# Fitting a minibinder to a Gemmatimonas four-helix bundle

An arginine near the end of the target's last helix is the landmark of this site, offering a long aliphatic stem to lean on and a charged tip to pair with. The target is a four-helix bundle protein from Gemmatimonas, or possibly one domain of it, and the binder is a 70-residue helical miniprotein. All structures and binding outcomes here are computed predictions, and none comes from an experiment.

Target sequence: MQDFQNLRVWHEAHAFAVAVDLAAKQSARGRAELINQLRRAADSIPANIAEGSGQLTDPQFVRFLAIALGSATESANHLMLARDTHALPIPVAEELLSRIGRVRRMLINLLKRLNAV

Starting binder: DILNEFFDILDDGDESGDVEQLVRKARRFARENKAKVGPELLEKMRKGVRKTIDAPTAARVLPVLDEIDA

A model of the two together, with the target as the first chain:
Amino acid sequence: MQDFQNLRVWHEAHAFAVAVDLAAKQSARGRAELINQLRRAADSIPANIAEGSGQLTDPQFVRFLAIALGSATESANHLMLARDTHALPIPVAEELLSRIGRVRRMLINLLKRLNAV
Amino acid sequence: DILNEFFDILDDGDESGDVEQLVRKARRFARENKAKVGPELLEKMRKGVRKTIDAPTAARVLPVLDEIDA
């Protein structure tokens, strides 16, 4: 059990969620549902990392990290769709894709170190 | 948390691909934290390297961690 604020992956996931929220202002008209799905998936990542960090055991932590990784993967899917349908400007979507890629790698590495993968 | 700090160093090396920087940062970390790392924590650090760092790079990093035991 540890304070989530000591986890760099939480900080990166939090910053990603903030960046997604700010990027929503640049979304194309009529694409609100896609952008809302992206925002919800993005918010879920730091939330699940934080909840997992409050657990008493590594297997419990792993369960929440796996959910966070799933949400990170969902966020990437929505970003690819947003880029390819022009729901977000290409440079904005590409920057966010780079950021979520880093978060996913950090989650995968943490899961491996906890002997989960 | 000492373990989290070390894992952050590993993640930075993974992202950058800069093996020499990873080794330098790991060595500095070992020197600065020698007194704070017991055998259980050191073994977790070694396992983390073995699990997430490619074998050639791990061969460079694991000996640096041995400085903590020295």
């Amino acid at each position: 059990m540890q304070d989530f604020q000591n986890l760099r992956v939480w900080h990166e996931a939090h910053a990603f969620a903030v960046a997604v929220d700010l990027a929503a202002k640049q979304s194309a008209r009529g694409r609100a549902e896609l952008i809302n799905q992206l925002r919800r998936a993005a918010d879920s990542i730091p939330a699940n990392i934080a909840e997992g960090s409050g657990q008493l055991t590594d297997p419990q932590f792993v369960r929440f990290l796996a959910i966070a990784l799933g949400s990170a993967t969902e966020s990437a899917n929505h970003l690819m769709l947003a880029r390819d349908t022009h729901a977000l400007p290409i440079p904005v979507a590409e920057e966010l894709l780079s950021r979520i890629g880093r978060v996913r790698r950090m989650l995968i590495n943490l899961l491996k170190r906890l002997n989960a993968v | 948390d000492i373990l989290n700090e070390f894992f952050d160093i590993l993640d930075d090396g993974d992202e950058s691909g800069d093996v020499e920087q990873l080794v330098r940062k790991a060595r500095r970390f070992a020197r600065e934290n020698k007194a704070k790392v017991g055998p259980e924590l050191l073994e977790k650090m070694r396992k983390g390297v073995r699990k997430t760092i490619d074998a050639p790079t791990a061969a460079r990093v694991l000996p640096v961690l041995d400085e903590i035991d020295a």

That arginine is R113. In the starting model, binder helix 1 lays F7 and L10 against it and presents a row of acids, D8, D11, D12, D14 and E15, to target R8, R102, R105, N109 and R113. Binder N4 reaches target Q2, while K51 and T52 on helix 3 meet the target's C-terminal end. Each step alters the running best, which is initially this design.

## Step 1: D11I

Binder D11, on helix 1, hydrogen-bonds to target N109 and forms a salt bridge with R113. Replacing it with isoleucine is predicted to be strongly deleterious, and the starting design stays. The variant has no reliable docked position, so its contacts cannot be read. The likely problem is that a hydrocarbon side chain can neither accept a hydrogen bond nor balance the arginine's charge.

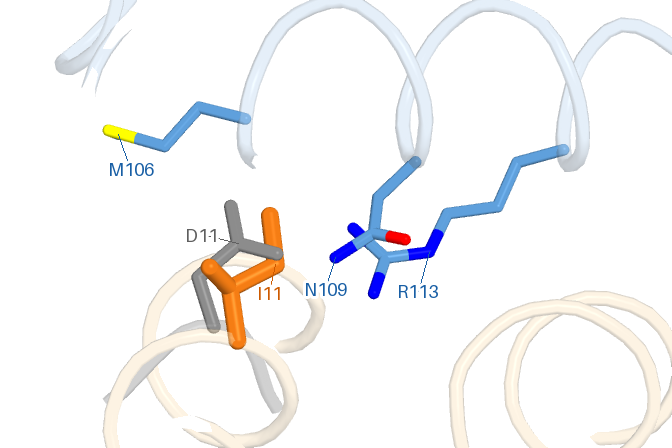
D11I laid onto the earlier pose, with the old side chain gray, the new one orange, and target M106, N109 and R113 blue. Here and below, any dashes link polar atoms that lie close in one sampled model; the description keeps to bonds found in a majority of the models.

## Step 2: D1Y, N4F and G48S

At the binder's N-terminus, D1 grazes target Q2 and N4 hydrogen-bonds to it, while G48 on helix 3 just brushes target R113. With all three enlarged, the binder is predicted to bind more weakly, and the changes are dropped. Its placement is uncertain. Phenylalanine cannot make the hydrogen bond to Q2, which may matter, but the other changes could also contribute.

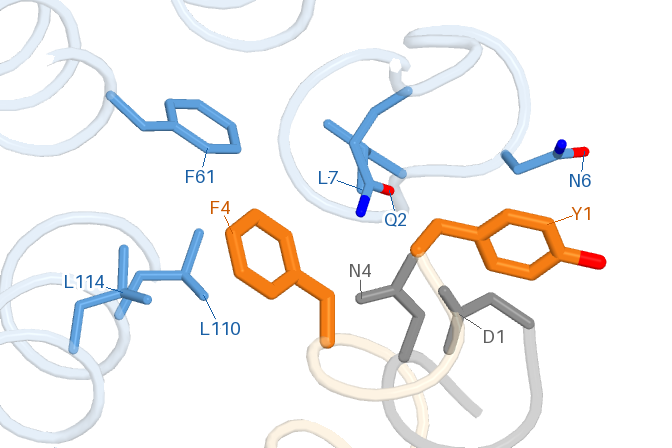
N4F and D1Y, shown with target residues including Q2, N6 and L7.

## Step 3: D11F and E15D

An aromatic ring replaces binder D11, the partner of target N109 and R113, and aspartate replaces E15, which lies along target R102 and pairs with its charge. Predicted binding is much weaker, so neither is kept. No trustworthy pose emerges. Losing the carboxylate at 11 would fit step 1, although the shorter acid at 15 may carry its own cost.

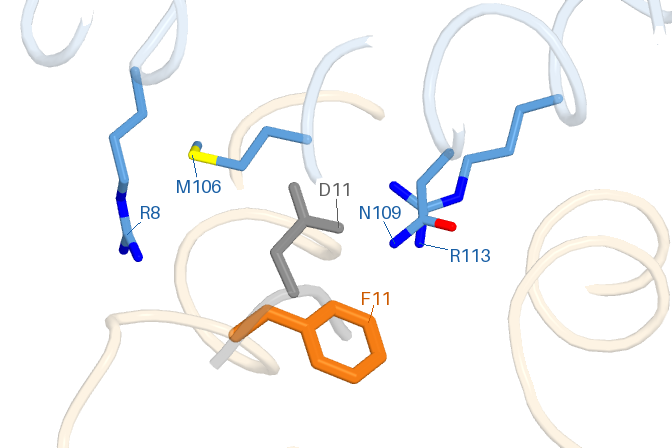
D11F superposed on the earlier pose, with target R8, M106, N109 and R113.

## Step 4: F7W, E40A and M45F

Binder F7 rests against target R113, whereas E40 and M45, on helix 3, make no lasting contact with the target. The combination is predicted to be beneficial and becomes the running best.

W7 still lies against R113, and A40 and F45 remain off the interface. An indole offers arginine a broader, more electron-rich face than a phenyl ring does, which could improve the packing. Alanine also favors helices, and F45 might fill out the binder's interior, so the credit belongs to the set.

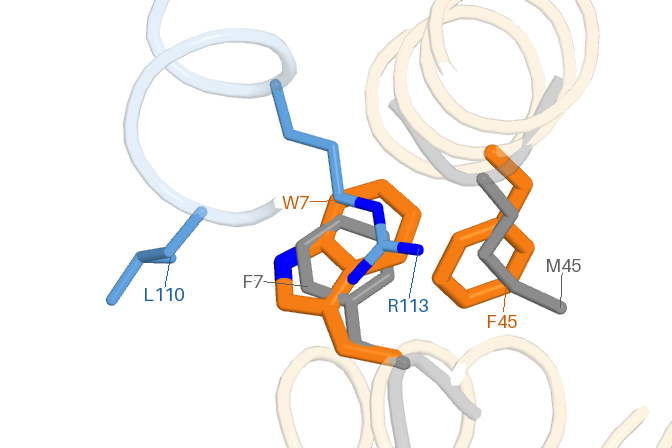
F7W and M45F, with target L110 and R113.

## Step 5: D1L, D8I and L10Q

Binder D1 lightly touches target Q2, D8 sits against target R8 in a salt bridge, and L10 leans on target R113. Changing them together is predicted to be highly deleterious, and the running best stands. The binder cannot be placed with confidence. Removing an acid beside R8 is a plausible cause, as is making position 10 polar.

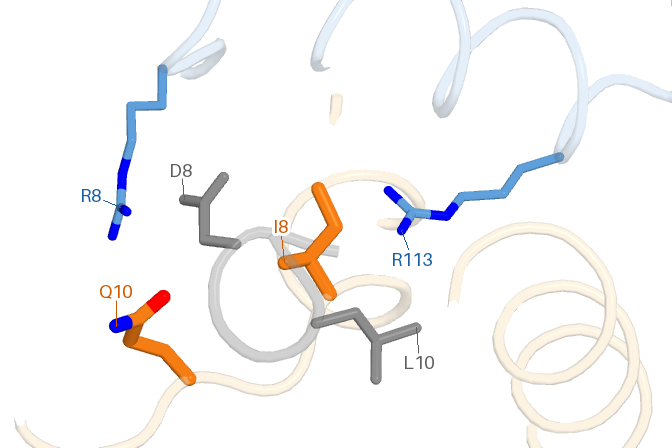
D8I and L10Q overlaid on the earlier pose, with target R8 and R113.

## Step 6: W7H, D12E and G48T

Binder W7 lies against target R113, G48 only skims that residue, and D12 pairs with target R8. This variant is predicted to bind far more weakly and is set aside. Without a dependable pose, several explanations remain open: histidine offers the arginine a smaller ring, glutamate may misplace the charge facing R8, and threonine adds bulk where there was no side chain.

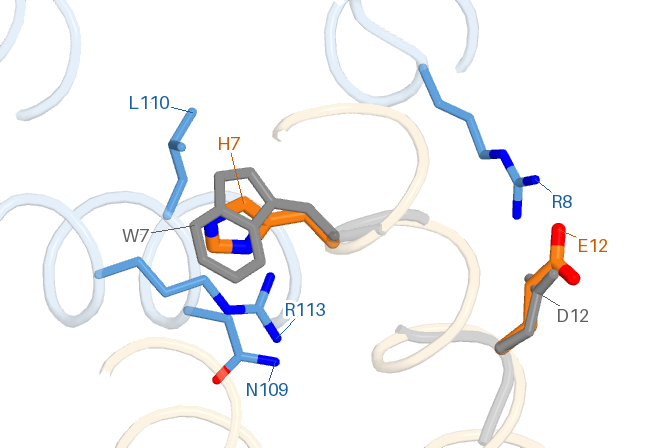
W7H and D12E laid onto the earlier pose, with target R8, N109, L110 and R113.

## Step 7: D69E

D69, at the end of binder helix 4, has no persistent partner on the target. Lengthening it to glutamate is predicted to be neutral, and the running best keeps D69. E69 does not engage the target either, and preserving a charge away from the interface probably alters little.

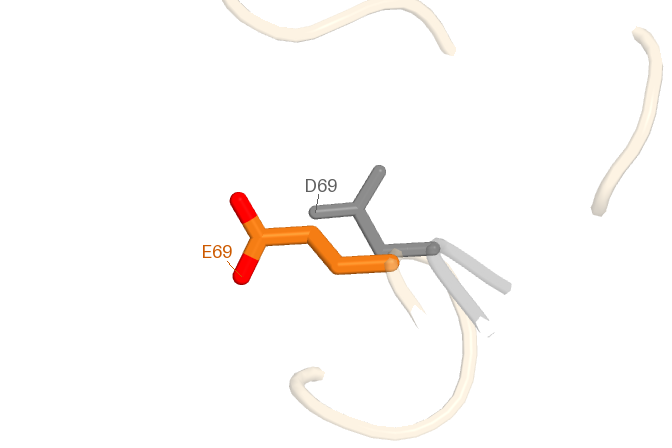
D69E, with no target residue near enough to draw.

## Step 8: P63A

Alanine replaces P63, another helix 4 residue outside the interface. Predicted binding is essentially unchanged, so the proline stays. A63 makes no regular target contact, although binder E15 recovers a salt bridge to target R102 that the running best has lost. Apparently neither that pairing nor alanine's preference for helices is enough to matter.

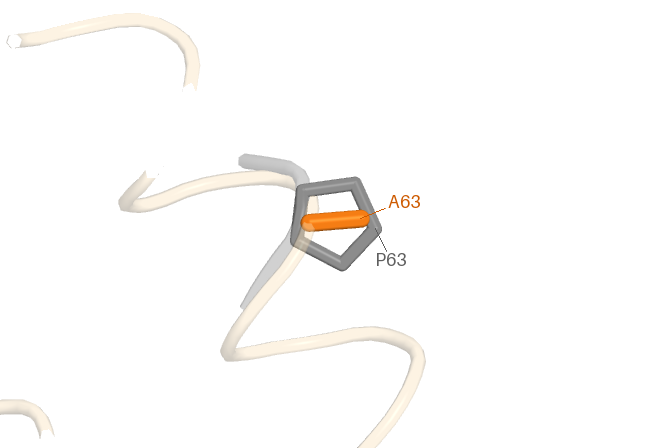
P63A on the binder, with no target residue within drawing range.

## Step 9: F6L, W7Y and E15D

On binder helix 1, F6 has no steady target partner, W7 contacts target R113, and E15 lies along R102 while now pairing with R105. The three changes are predicted to be severely deleterious and are discarded. The docking is too uncertain to interpret. Each side chain shrinks, so poorer internal packing at 6, less cover for R113 and shorter reach at 15 are all candidates.

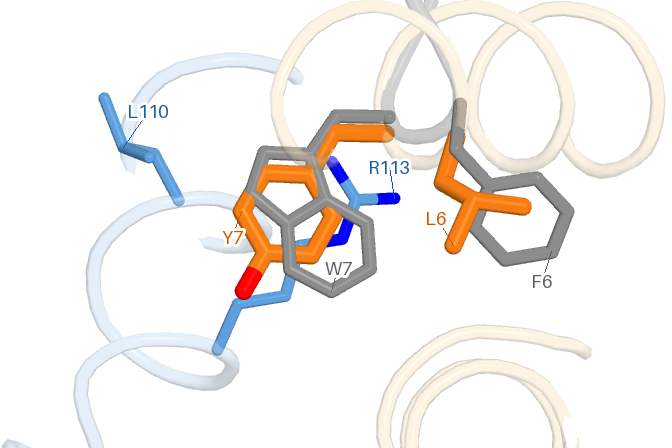
W7Y and F6L, with target L110 and R113.

## Step 10: V49A

V49 sits on binder helix 3 without consistently touching the target. With alanine there, the binder is predicted to bind more tightly, and V49A joins the running best.

A49 also stays off the target, but contacts shift elsewhere. Binder D14 regains the hydrogen bond to target N109 seen in the starting design, L10 comes away from R113, and T52 stops packing against K112 and R113. A smaller, helix-favoring residue may let the binder settle differently, though the contacts alone do not explain the gain.

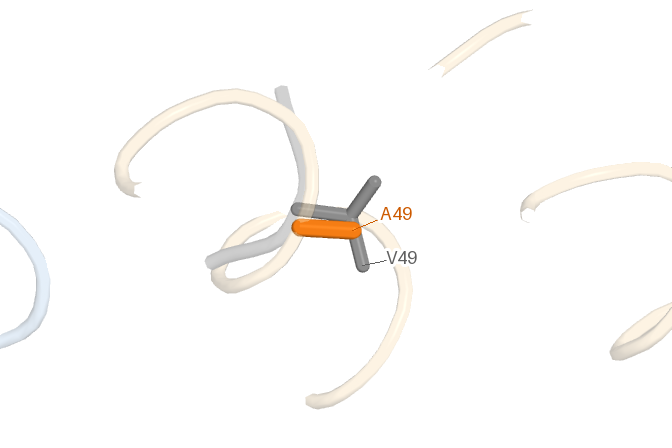
V49A, with no target residue close enough to appear.

## Step 11: D11L and E15Q

These changes remove the charge from binder D11, which holds target N109 and R113, and from E15, which now simply rests on R102. The prediction is for much weaker binding, and both acids stay. No convincing pose is found. Isoleucine, phenylalanine and leucine at 11 have now all accompanied large losses, suggesting a need for the carboxylate, though only isoleucine has been tested alone.

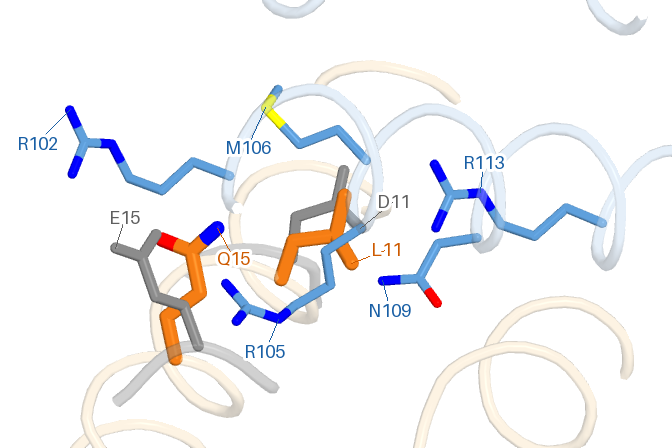
D11L and E15Q superposed on the earlier pose, with target R102, R105, M106, N109 and R113.

## Step 12: I2L and D69E

I2 and D69 lie at opposite ends of the binder chain, and neither has a stable contact with the target. Together the changes are predicted to be beneficial, and both are carried forward. The new residues also stay off the interface, so direct contacts offer no explanation. The neutral result in step 7 points toward I2L, perhaps because leucine suits a helix better, but that test was made without V49A.

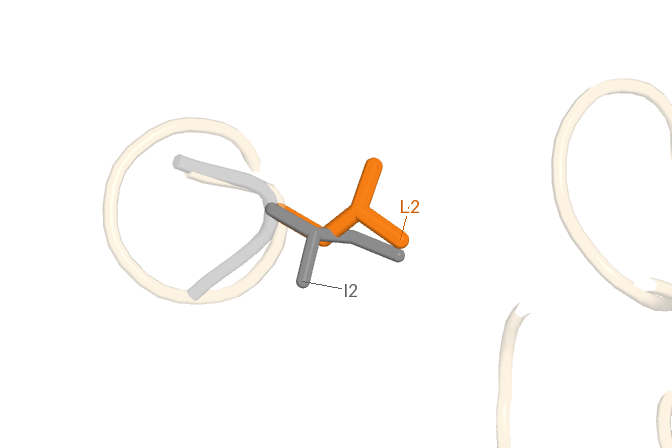
I2L, with no target residue near enough to show.

## Step 13: D11E and D14E

Binder D11 and D14 both hydrogen-bond to target N109, and D11 also pairs with R113. Adding a methylene to each is predicted to be strongly deleterious, and the aspartates are retained. The complex has no well-defined arrangement. Since the charge is unchanged, geometry seems to matter at one or both positions.

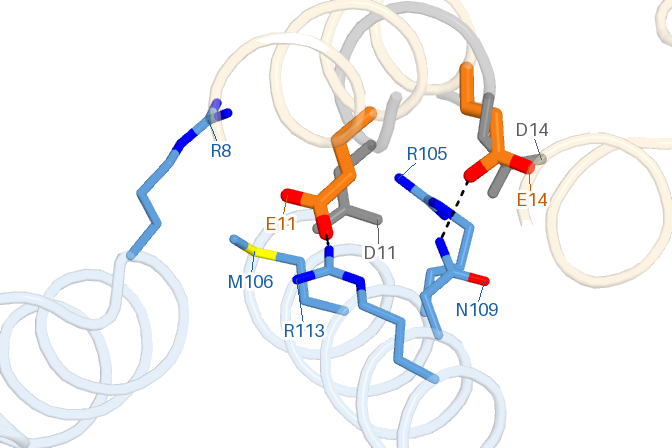
D11E and D14E, with target R8, R105, M106, N109 and R113.

## Step 14: D8Y, E15D and T52S

Binder D8 lies against target R8 and pairs with it, E15 contacts R102, and T52 nestles against N109 while hydrogen-bonding to R113. The variant is predicted to bind much more weakly and goes no further. Its position on the target is unresolved. Tyrosine removes a charge, aspartate shortens a side chain, and serine keeps a hydroxyl but loses a methyl, any of which could contribute.

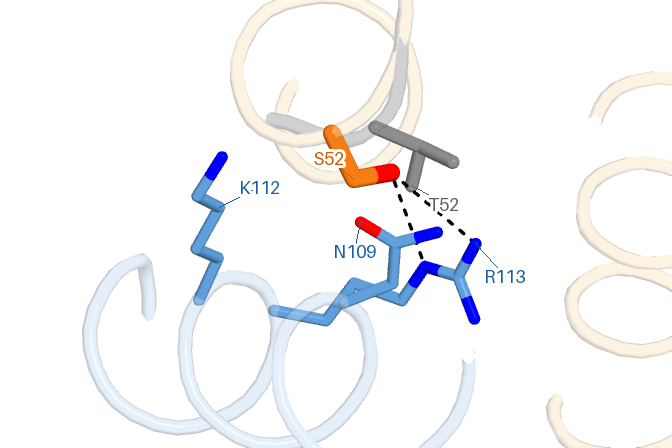
T52S, with target N109, K112 and R113.

## Step 15: E15D and K51S

In the running best, binder E15 rests on target R102, and K51 stretches along target K112 and R113. Shortening both is predicted to be highly deleterious, so neither change is adopted. D15 still touches R102, and S51 keeps K112 but loses R113. That is a modest difference for so large a drop, and the contacts probably tell only part of the story.

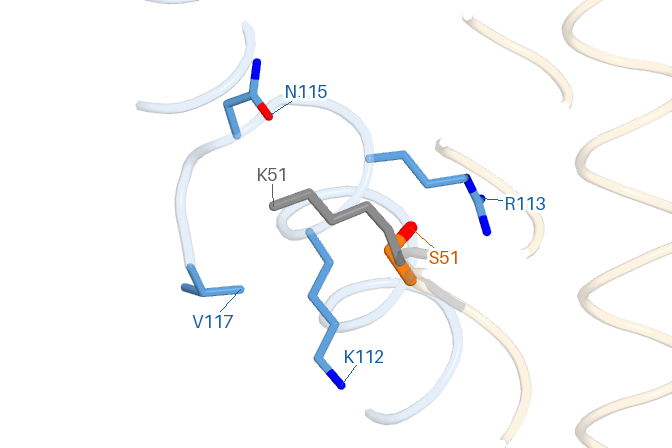
K51S, with target K112, R113, N115 and V117.

## Step 16: E15D, K51F and T52L

Binder E15, against target R102, is shortened again. Hydrophobic residues replace K51, which flanks target K112 and R113, and T52, which touches N109 and hydrogen-bonds to R113. Predicted binding falls sharply, leaving the running best in place. There is no credible pose to inspect. Leucine lacks threonine's hydroxyl and these greasy side chains may suit the polar surface poorly, but their effect cannot be separated from that of E15D.

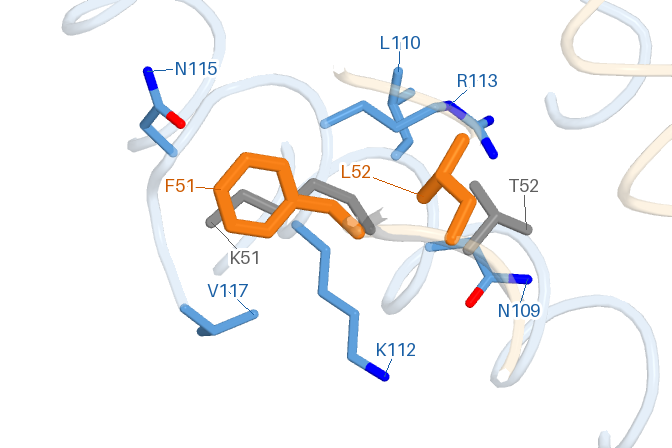
K51F and T52L overlaid on the earlier pose, with target residues including N109, K112, R113 and N115.

## Step 17: E15D

Here the only change is to binder E15, whose side chain lies along target R102. On its own, aspartate is predicted to be strongly deleterious, and glutamate stays.

D15 still touches R102 and even forms salt bridges with R102 and R105. Packing also returns between binder L10 and target R113, and between T52 and K112 and R113. However, binder W7 loses target L110, and the hydrogen bonds from D14 to target N109 and from K47 to target N115 disappear. The shorter acid may draw the binder into a less favorable position. E15D could therefore account for much of the loss in steps 3, 9, 14, 15 and 16, which makes its companion changes hard to judge.

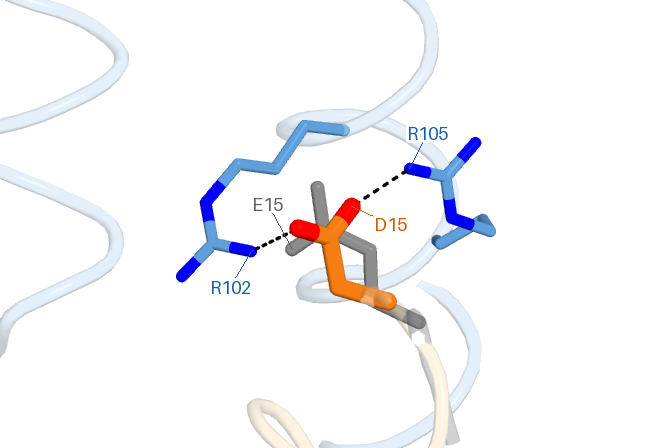
E15D, with target R102 and R105.

## What this target wants from a binder

The best design overall comes from step 12. It carries I2L, F7W, E40A, M45F, V49A and D69E, and is predicted to bind far more tightly than the start, with a confidently modelled interface.

Final binder: DLLNEFWDILDDGDESGDVEQLVRKARRFARENKAKVGPALLEKFRKGARKTIDAPTAARVLPVLDEIEA

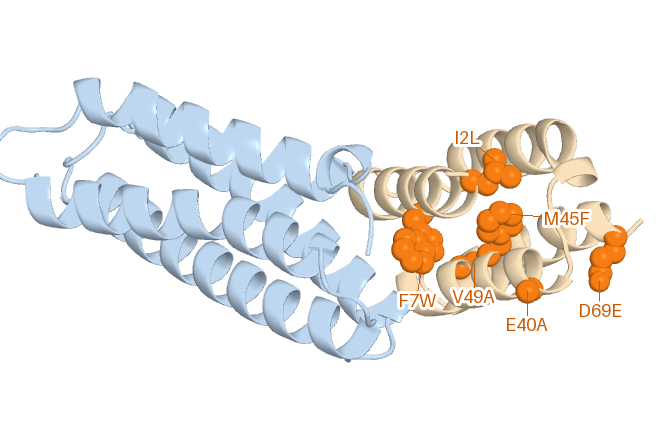
The whole final complex, with the target pale blue, the binder pale orange and the side chains that differ from the start as orange spheres.

The predictions favor an acidic helix with side-chain lengths matched to this arginine-rich surface. The clearest preferences are aspartate at binder position 11, for target N109 and R113, and glutamate at 15, along R102. Binder D8 and D12 pair with target R8, D14 bonds to N109, and N4 bonds to Q2, though these are tested only in combinations.

Around target R113, the favored design uses a broad aromatic ring, W7, which also reaches L110. Binder helix 3 adds the long side chain of K51 against target K112 and R113, a small polar T52 at N109 and R113, and a hydrogen bond from K47 to N115.

The predictions argue against hydrophobic replacements for the interface acids, shortening E15, and lengthening D11 and D14 together, and they show that extra salt bridges need not mean a better design. They favor keeping that polar face intact while adjusting residues off the interface, where alanine at 49 is the best-isolated gain.